The target is an ASCH domain-containing protein from Bacillaceae: MDFDKQQWPAKFDINKLVTIPEDIEKIIQGDKTAVRRNDRYADPGDKLELDGHTVIVENVYPQKLRDISDVDARQEGYNSLKEYKQGITSIHGEEVWDSDLIVWSHILHTVQKG

The starting binder is a nanobody, numbered sequentially along its chain: AVQLQASGGGFVQPGGSLRLSCAASGFTFSLYTMGWFRQAPGKEREFVSAIPFFSGRTYYADSVKGRFTISRDNSKNTVYLQMNSLRAEDTATYYCAASSDFDPIYVEGFDYWGQGTQVTVSS

Backbone model:
């Protein structure tokens, strides 16, 4: 599915993109480089502060939840696609994987201090 | 702007019932996990119940399981909490909350919060 960036939905508040302390820590440590939400929270180049660290949004794109790959899951700090799917299934049920649900992927880079 | 308007609180005797409602706007309601949290004076806000955006699954804190029922009506952009067999320890301000995250069962996983509605259980 190709999405025309000119017709993307309105951007939500970037300060709400990452709110879970464990995820913040993983992002800062480099163990998590992606955050997927049901809405778009940033544009490429946007910045946020996480526990005193500057984090840059490098890319934003829509993708189908059912098309999430093992690489995608590892970017979110999971050990495998299987682990990623188990977490989502435990909350939303197995049928979520048969849906056309679109998720917004935010690829993150934490600025390292020299 | 995202808005969550909780209502339905009040005074009730032990063993009584109340039904809370939370009307939502400013986001695609059917794509958000909705939750109820509560906070008694001097205590931390605690999880009460959640209903994910997909399927009919529901989640409850142990202290309310069997007494409270969460439900949602996506056509009315509203989440509900039916509270039965109320006890004095259920006295709190009840907050509805919303998350676009896939795994938001605890306070930090919810993005948006209503101002709450007071529930007081007293004889």
């Amino acid at each position: 599915m190709d999405f025309d960036k000119q017709q993307w939905p309105a951007k939500f508040d970037i300060n709400k993109l990452v709110t879970i302390p464990e995820d913040i820590e993983k992002i800062i440590q480099g163990d998590k480089t992606a955050v997927r939400r049901n809405d778009r929270y940033a544009d490429p180049g946007d910045k946020l502060e996480l526990d005193g660290h500057t984090v840059i949004v490098e890319n934003v794109y829509p993708q189908k939840l059912r098309d999430i790959s093992d690489v995608d899951a590892r970017q979110e700090g999971y050990n495998s696609l299987k682990e990623y799917k188990q977490g989502i299934t435990s909350i939303h049920g197995e049928e979520v994987w048969d849906s056309d649900l679109i998720v917004w992927s935010h690829i993150l880079h934490t600025v390292q201090k020299g | 702007a995202v808005q969550l308007q909780a209502s339905g609180g009040g005074f009730v005797q032990p063993g009584g019932s109340l039904r809370l409602s939370c009307a939502a706007s400013g986001f695609t309601f059917s794509l958000y996990t909705m939750g109820w949290f509560r906070q008694a004076p001097g205590k931390e806000r605690e999880f009460v119940s959640a209903i994910p955006f997909f399927s009919g699954r529901t989640y409850y804190a142990d202290s309310v399981k069997g007494r409270f029922t969460i439900s949602r009506d996506n056509s009315k952009n509203t989440v509900y909490l039916q509270m039965n067999s109320l006890r004095a320890e259920d006295t709190a301000t009840y907050y509805c909350a919303a998350s676009s995250d896939f795994d938001p069962i605890y306070v930090e996983g919810f993005d948006y919060w209503g101002q709450g509605t007071q529930v007081t259980v007293s004889s």

All structures and binding outcomes here are computed rather than measured, so experiments could show something different.

The first design is the S100D variant, in CDR3. Predicted verdict: a greatly improved binder. The serine already hydrogen bonds to target R37 and Y41 and pairs its backbone with that of target N38. Aspartate keeps the backbone pairing and the Y41 bond, forms a salt bridge with R37, and adds hydrogen bonds to the backbone of target N38 and D39. A short carboxylate seems well suited to this cluster of positive charge and hydrogen bond donors, enough to outweigh the nearby negative charge of D39. S100D is carried forward.

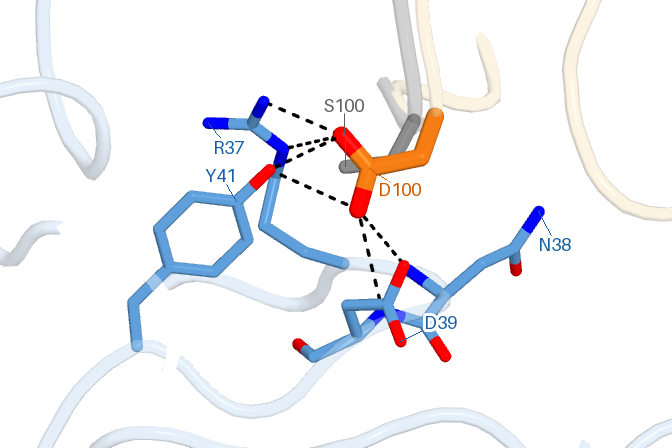
S100D beside target R37, N38, D39 and Y41, with the old side chain in gray, the new one in orange and target residues in blue. Throughout, dashed lines are the polar contacts of just the one model drawn; the discussion ignores those that don't recur across predictions.

As far as predicted binding goes, D100W/D103R is highly detrimental. Tryptophan lies against target R37, N38 and V103 but gives up the salt bridge and all the hydrogen bonds of D100. Further along CDR3, arginine hydrogen bonds to target Y78 just as the aspartate did. The lost polar network is the likelier cause, though the charge reversal at binder position 103 may contribute.

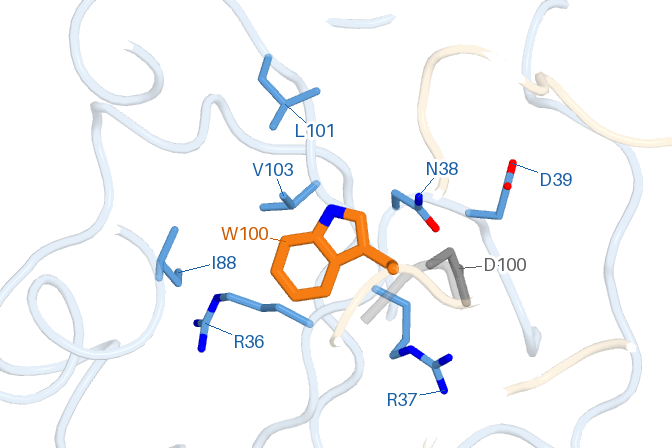
D100W with target R37, N38, D39 and V103.

The predicted outcome for P104F/Y112D, compared with the best design so far, is a loss. In CDR3, phenylalanine reaches target I20, where proline had no lasting contact. Aspartate trades the tyrosine's packing against target K16 and hydrogen bond to target Y41 for a salt bridge with K16, and neighboring binder D111 loses its hydrogen bonds to target K16 and T19. The new contacts apparently do not repay what is lost, but either mutation could be responsible.

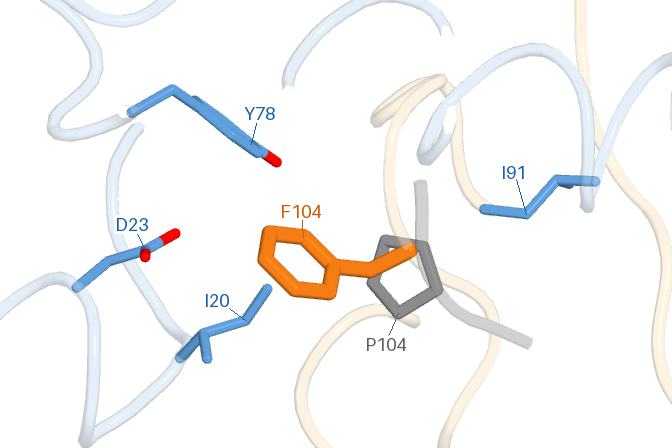
P104F with target I20, D23, Y78 and I91.

Next is the S55Q/D103E variant. Predicted verdict: a severely impaired binder. The CDR2 serine rests against target H92, whereas glutamine finds no stable partner. Glutamate still touches target Y78 but loses the hydrogen bond to it, and its longer side chain brings negative charge close to target D23 and E76. Repulsion from that acidic patch is a plausible cost, alongside the lost serine contact.

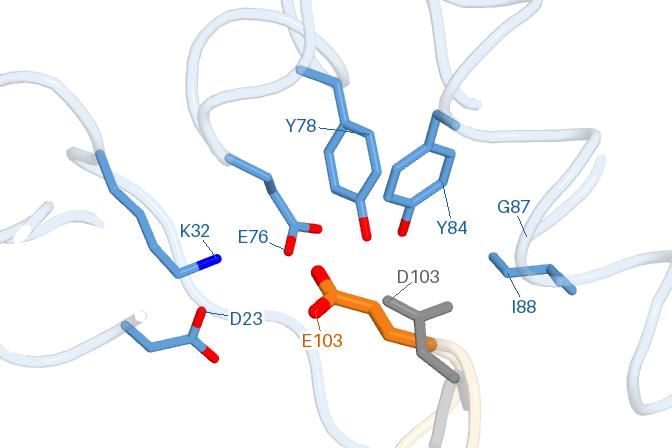
D103E with target D23, E76 and Y78.

For binding the target, R57K is predicted to be neutral. In the best design so far, this CDR2 arginine only grazes target T89, S90, I91 and G93, and lysine only grazes S90. The charge is preserved and little contact is at stake, which probably explains the tolerance. The binder keeps R57.

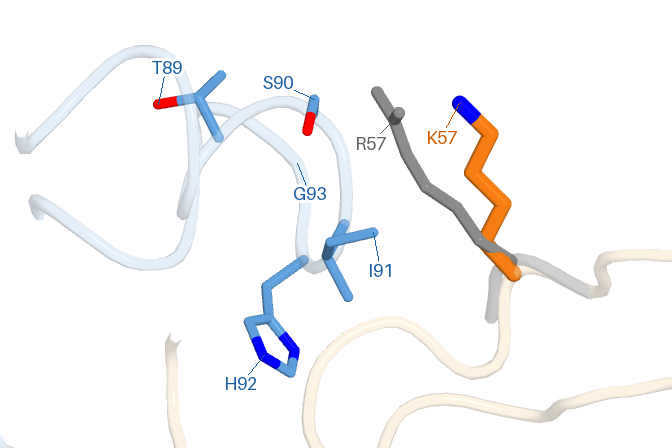
R57K beside the target stretch from T89 to G93.

The computed outcome for L31I/Y59K, against the best design so far, is a wash. Binder position 31, in CDR1, hydrogen bonds to target N38 through its backbone, which isoleucine does equally well. In CDR2, lysine drops the tyrosine's hydrogen bonds to the backbone of target S90 and I91. Meanwhile binder F54 gains contact with target H92, and binder S55 bonds to the I91 backbone, which may compensate. Neither mutation is kept.

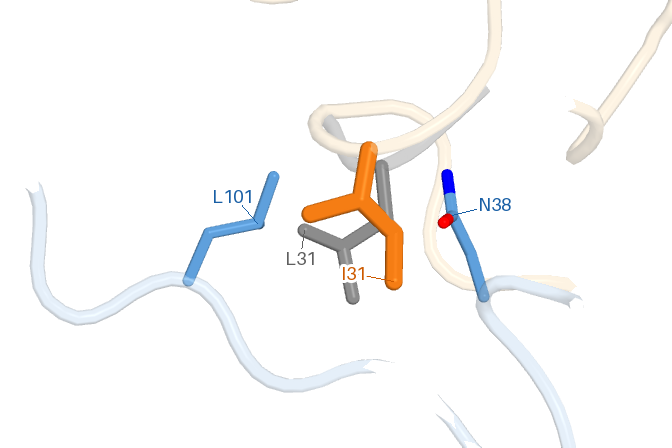
L31I with target N38 and L101.

The F54D/Y59V variant alters two CDR2 aromatics. Predicted verdict: a much weaker binder. F54 had been lying against target E95, V96 and S99, and Y59 bonding to the backbone of target S90 and I91. The variant cannot be placed reliably on the target, so there are no new contacts to interpret. One possibility is that aspartate both removes hydrophobic packing and repels E95, but its effect cannot be separated from that of the valine.

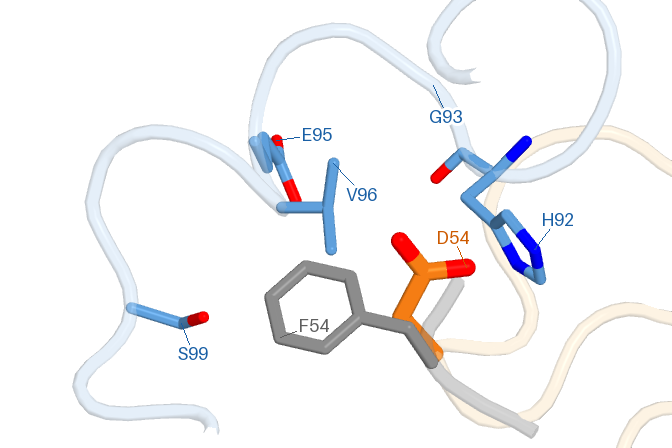
F54D with target E95, V96 and S99.

As far as modelled binding goes, F53H is strongly detrimental. This CDR2 phenylalanine sits against target H92 and L101. With histidine, the binder's position is too uncertain to assign contacts. Because the mutation is made alone, the loss belongs to this position, and it suggests that a smaller, more polar ring cannot replace the hydrophobic one.

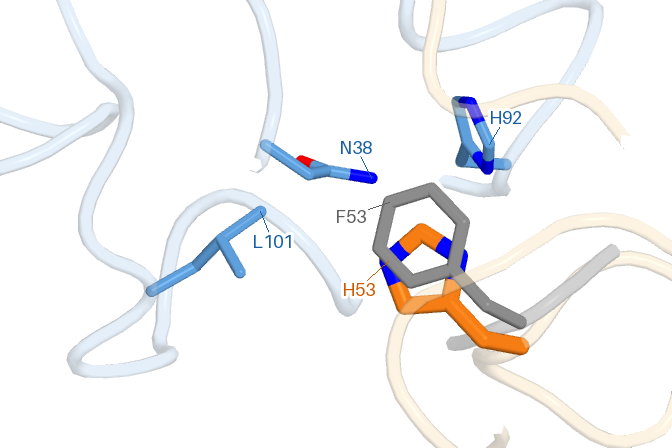
F53H with target N38, H92 and L101.

The predicted outcome for F102L/D103F, relative to the best design so far, is a gain. Leucine keeps contact with target I88 and V103, lets go of target N38 and L101, and makes a backbone hydrogen bond to target H92. Phenylalanine replaces the aspartate's hydrogen bond to target Y78 with packing across Y78, Y84, G87 and I88. Binder F53 also picks up N38, and binder F54 picks up H92. An aromatic ring probably suits the largely nonpolar surface by Y78 better than a charge does, although credit belongs to the pair. Both mutations are carried forward with S100D.

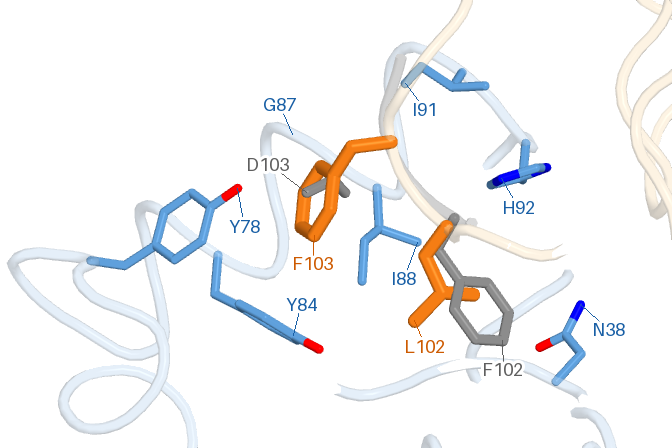
F102L/D103F with target Y78, Y84, G87, I88 and H92.

The next design carries R57K/D100S. Predicted verdict: a greatly impaired binder. Lysine loses the hydrogen bond that R57 now makes to the backbone of target S90. Serine retains hydrogen bonds to target R37 and Y41 but lacks the salt bridge and the aspartate's extra bonds to the backbone of target N38 and D39. Since R57K alone was neutral in an earlier background, the return to serine probably accounts for most of the loss.

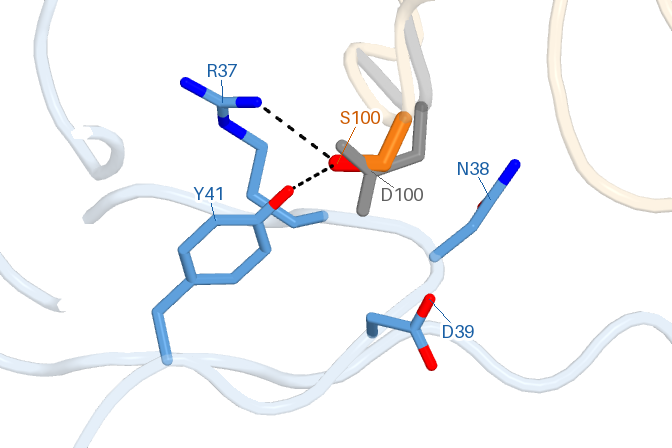
D100S with target R37, N38, D39 and Y41.

In terms of expected binding, D101Q is neutral. This CDR3 aspartate leans on target R37 while sitting near the like charge of target D23. Glutamine keeps the R37 contact without that repulsion. It also gives up any attraction to the arginine, so the effects may cancel. The binder keeps D101.

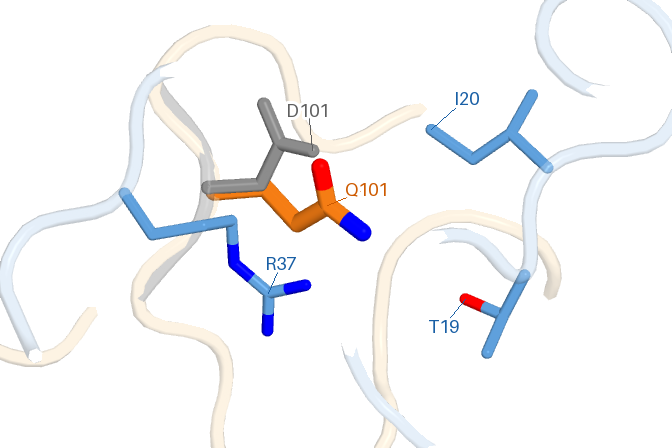
D101Q with target T19, I20 and R37.

With the best design so far as the point of comparison, D100G/I105M is a large predicted loss. Methionine touches target I91, as the CDR3 isoleucine did. Glycine preserves only the backbone pairing with target N38, and binder D111 and Y112 lose their hydrogen bonds to target T19 and Y41, respectively. The contacts point to the missing carboxylate, though a cost from methionine is not excluded.

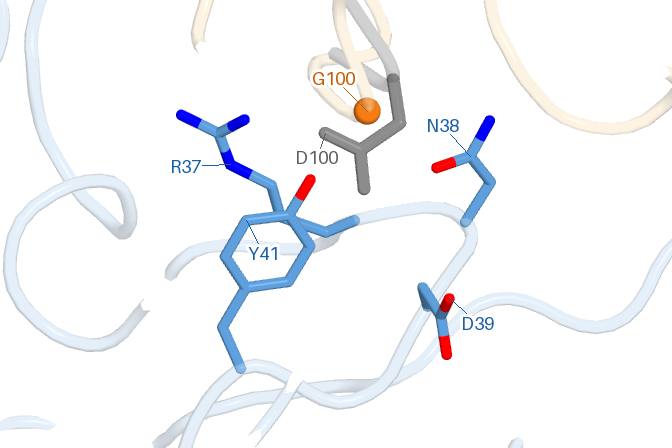
D100G with target R37, N38, D39 and Y41.

For the D100S/F103I variant, the predicted verdict is an impaired binder. Serine again forfeits the salt bridge with target R37. Isoleucine stays against target G87 and I88 and adds I91, but no longer reaches target Y78 and Y84. The drop is smaller than with R57K/D100S, for reasons the contacts leave unclear, so this design does not establish that isoleucine is itself harmful.

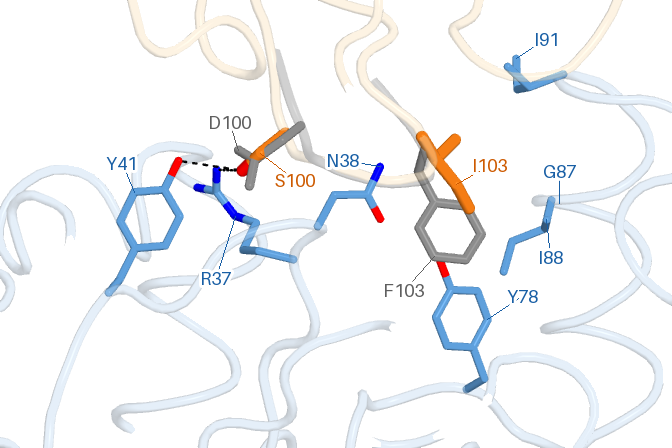
D100S/F103I with target R37, N38, Y41, Y78, I88 and I91.

As far as binding the target goes, P52T/P104S is predicted to be beneficial. In CDR2, threonine sits against target H92, where proline sat against I91. In CDR3, serine gives up the contact that P104 now has with target I20, and binder E108 takes it over. Binder R57 shifts its hydrogen bond from the backbone of target S90 to that of T89, and binder L102 reaches target L65, while binder F53 and F54 lose their recent contacts with N38 and H92. Removing the prolines may let the loops settle more comfortably, but the contacts give no clear explanation and neither mutation is tested alone. Both are carried forward.

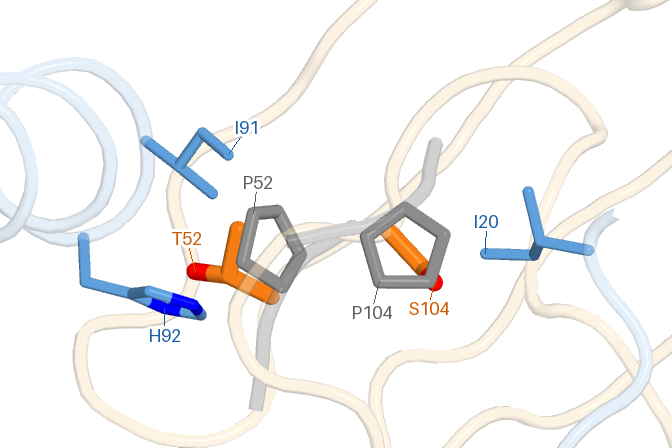
P52T/P104S with target I20, I91 and H92.

The modelled outcome for L31Q/Y112F, against the best design so far, is a loss. Glutamine preserves the backbone hydrogen bond to target N38. Phenylalanine still lies against target K16 and Y41 and adds F12, but has no hydroxyl to bond with Y41. Binder R57 also loses its bond to target T89. The missing hydroxyl is a reasonable suspect, although glutamine may share the blame.

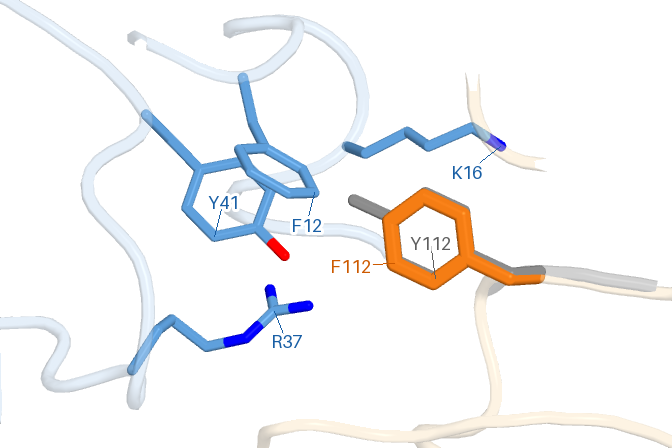
Y112F with target F12, K16, R37 and Y41.

Next comes the G26L/S55D variant. Predicted verdict: an equivalent binder. In CDR1, leucine makes firm contact with target F12, which glycine only brushed, but binder F27 loses its own hold on that ring. Binder T28 gains a hydrogen bond to target D39. In CDR2, aspartate gives up the serine's bond to the backbone of target H92. Gains and losses appear to balance, and neither mutation is kept.

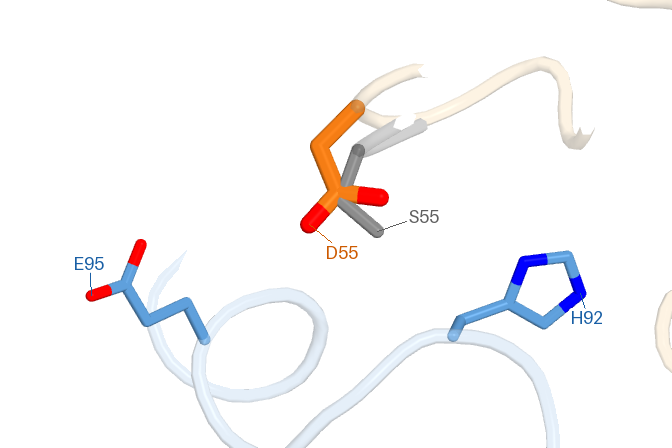
S55D with target H92 and E95.

For computed binding, T52S/F54Y is neutral. Serine stays against target H92 and adds a hydrogen bond to it, while tyrosine covers target E95, V96 and S99 as phenylalanine did. Binder R57 and E108 lose contact with target H92 and I20, respectively. These conservative mutations seem to preserve what CDR2 needs, but they are not carried forward.

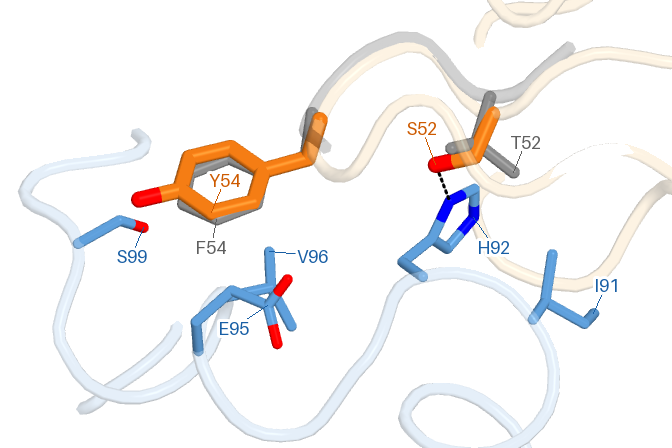
T52S/F54Y with target H92, E95, V96 and S99.

The predicted outcome for R57G/D111M, compared with the best design so far, is a wash. Glycine removes the arginine's contacts with target T89, I91 and H92. Methionine loses the salt bridge to target R37 and the hydrogen bond to target T19, but keeps the backbone bond to target K16 and lies along K16 and R37. Binder E108 gains contacts with target T19 and P21. The new packing may offset the lost polar bonds, which suggests that neither original side chain is indispensable. The pair is not kept.

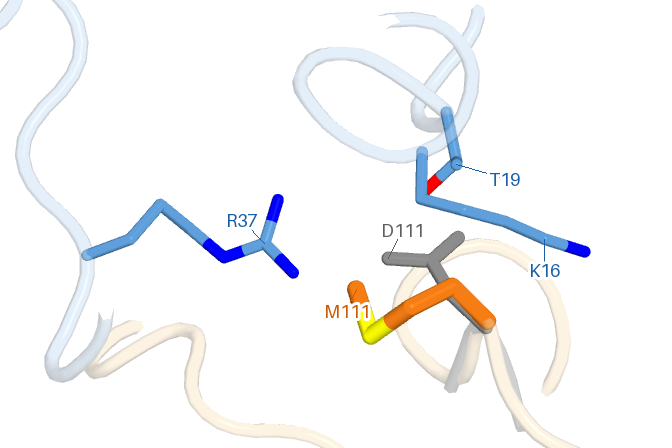
D111M with target K16, T19 and R37.

For the Y32H/D111T variant, the predicted verdict is a weaker binder. The CDR1 tyrosine rests on target D39 and hydrogen bonds to it, whereas histidine hardly reaches it. Threonine reduces the salt bridge with target R37 to a hydrogen bond and, while touching target K16, loses the bonds to K16 and T19. Binder V2, R57 and I105 also lose contacts. Either mutation, or both, could underlie the decline.

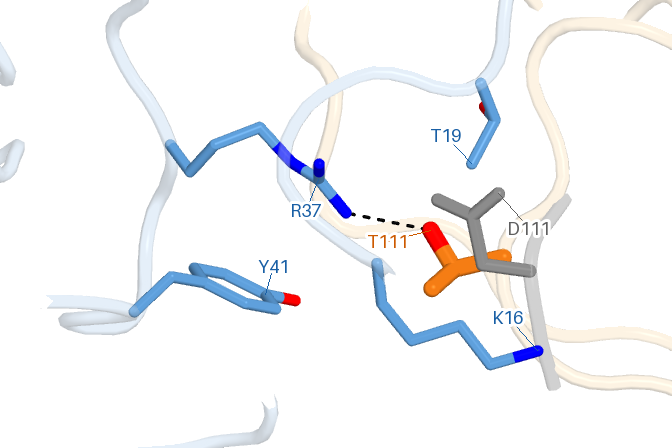
D111T with target K16, T19, R37 and Y41.

The best design overall is P52T/S100D/F102L/D103F/P104S. It has a confidently modelled interface and is predicted to bind far better than the starting nanobody: AVQLQASGGGFVQPGGSLRLSCAASGFTFSLYTMGWFRQAPGKEREFVSAITFFSGRTYYADSVKGRFTISRDNSKNTVYLQMNSLRAEDTATYYCAASDDLFSIYVEGFDYWGQGTQVTVSS

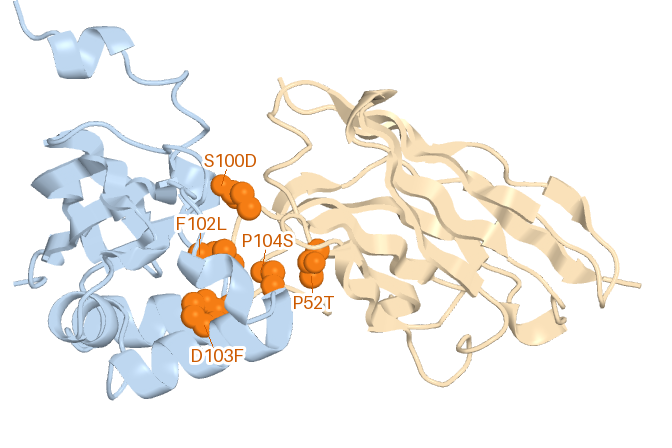
The final complex, with the target in pale blue, the binder in pale orange and the side chains that differ from the start as orange spheres.

The predictions favor, above all, an aspartate at binder position 100, where it pairs with target R37 and hydrogen bonds to target Y41 and the backbone of N38 and D39. Every design that replaces it, whether with serine, glycine or tryptophan, fares worse. Beside this polar anchor, they favor hydrophobic residues at binder positions 102 and 103, with leucine and phenylalanine together covering target L65, Y78, Y84 and I88. Designs with glutamate or arginine at binder position 103 do poorly, though each carries a second mutation.

In CDR2, the predictions favor phenylalanine at 53 against target H92 and L101, and probably an aromatic ring at 54, where tyrosine also serves. Histidine at 53 and the F54D/Y59V pair are best avoided. Small polar residues are favored over the prolines at binder positions 52 and 104 when changed together. Binder Y32 and Y112 look worth keeping for their hydrogen bonds to target D39 and Y41, on the evidence of paired mutations only. Binder positions 57 and 101 appear more permissive, and 111 accepts methionine in the one pairing tried, but none of these substitutions improves predicted binding.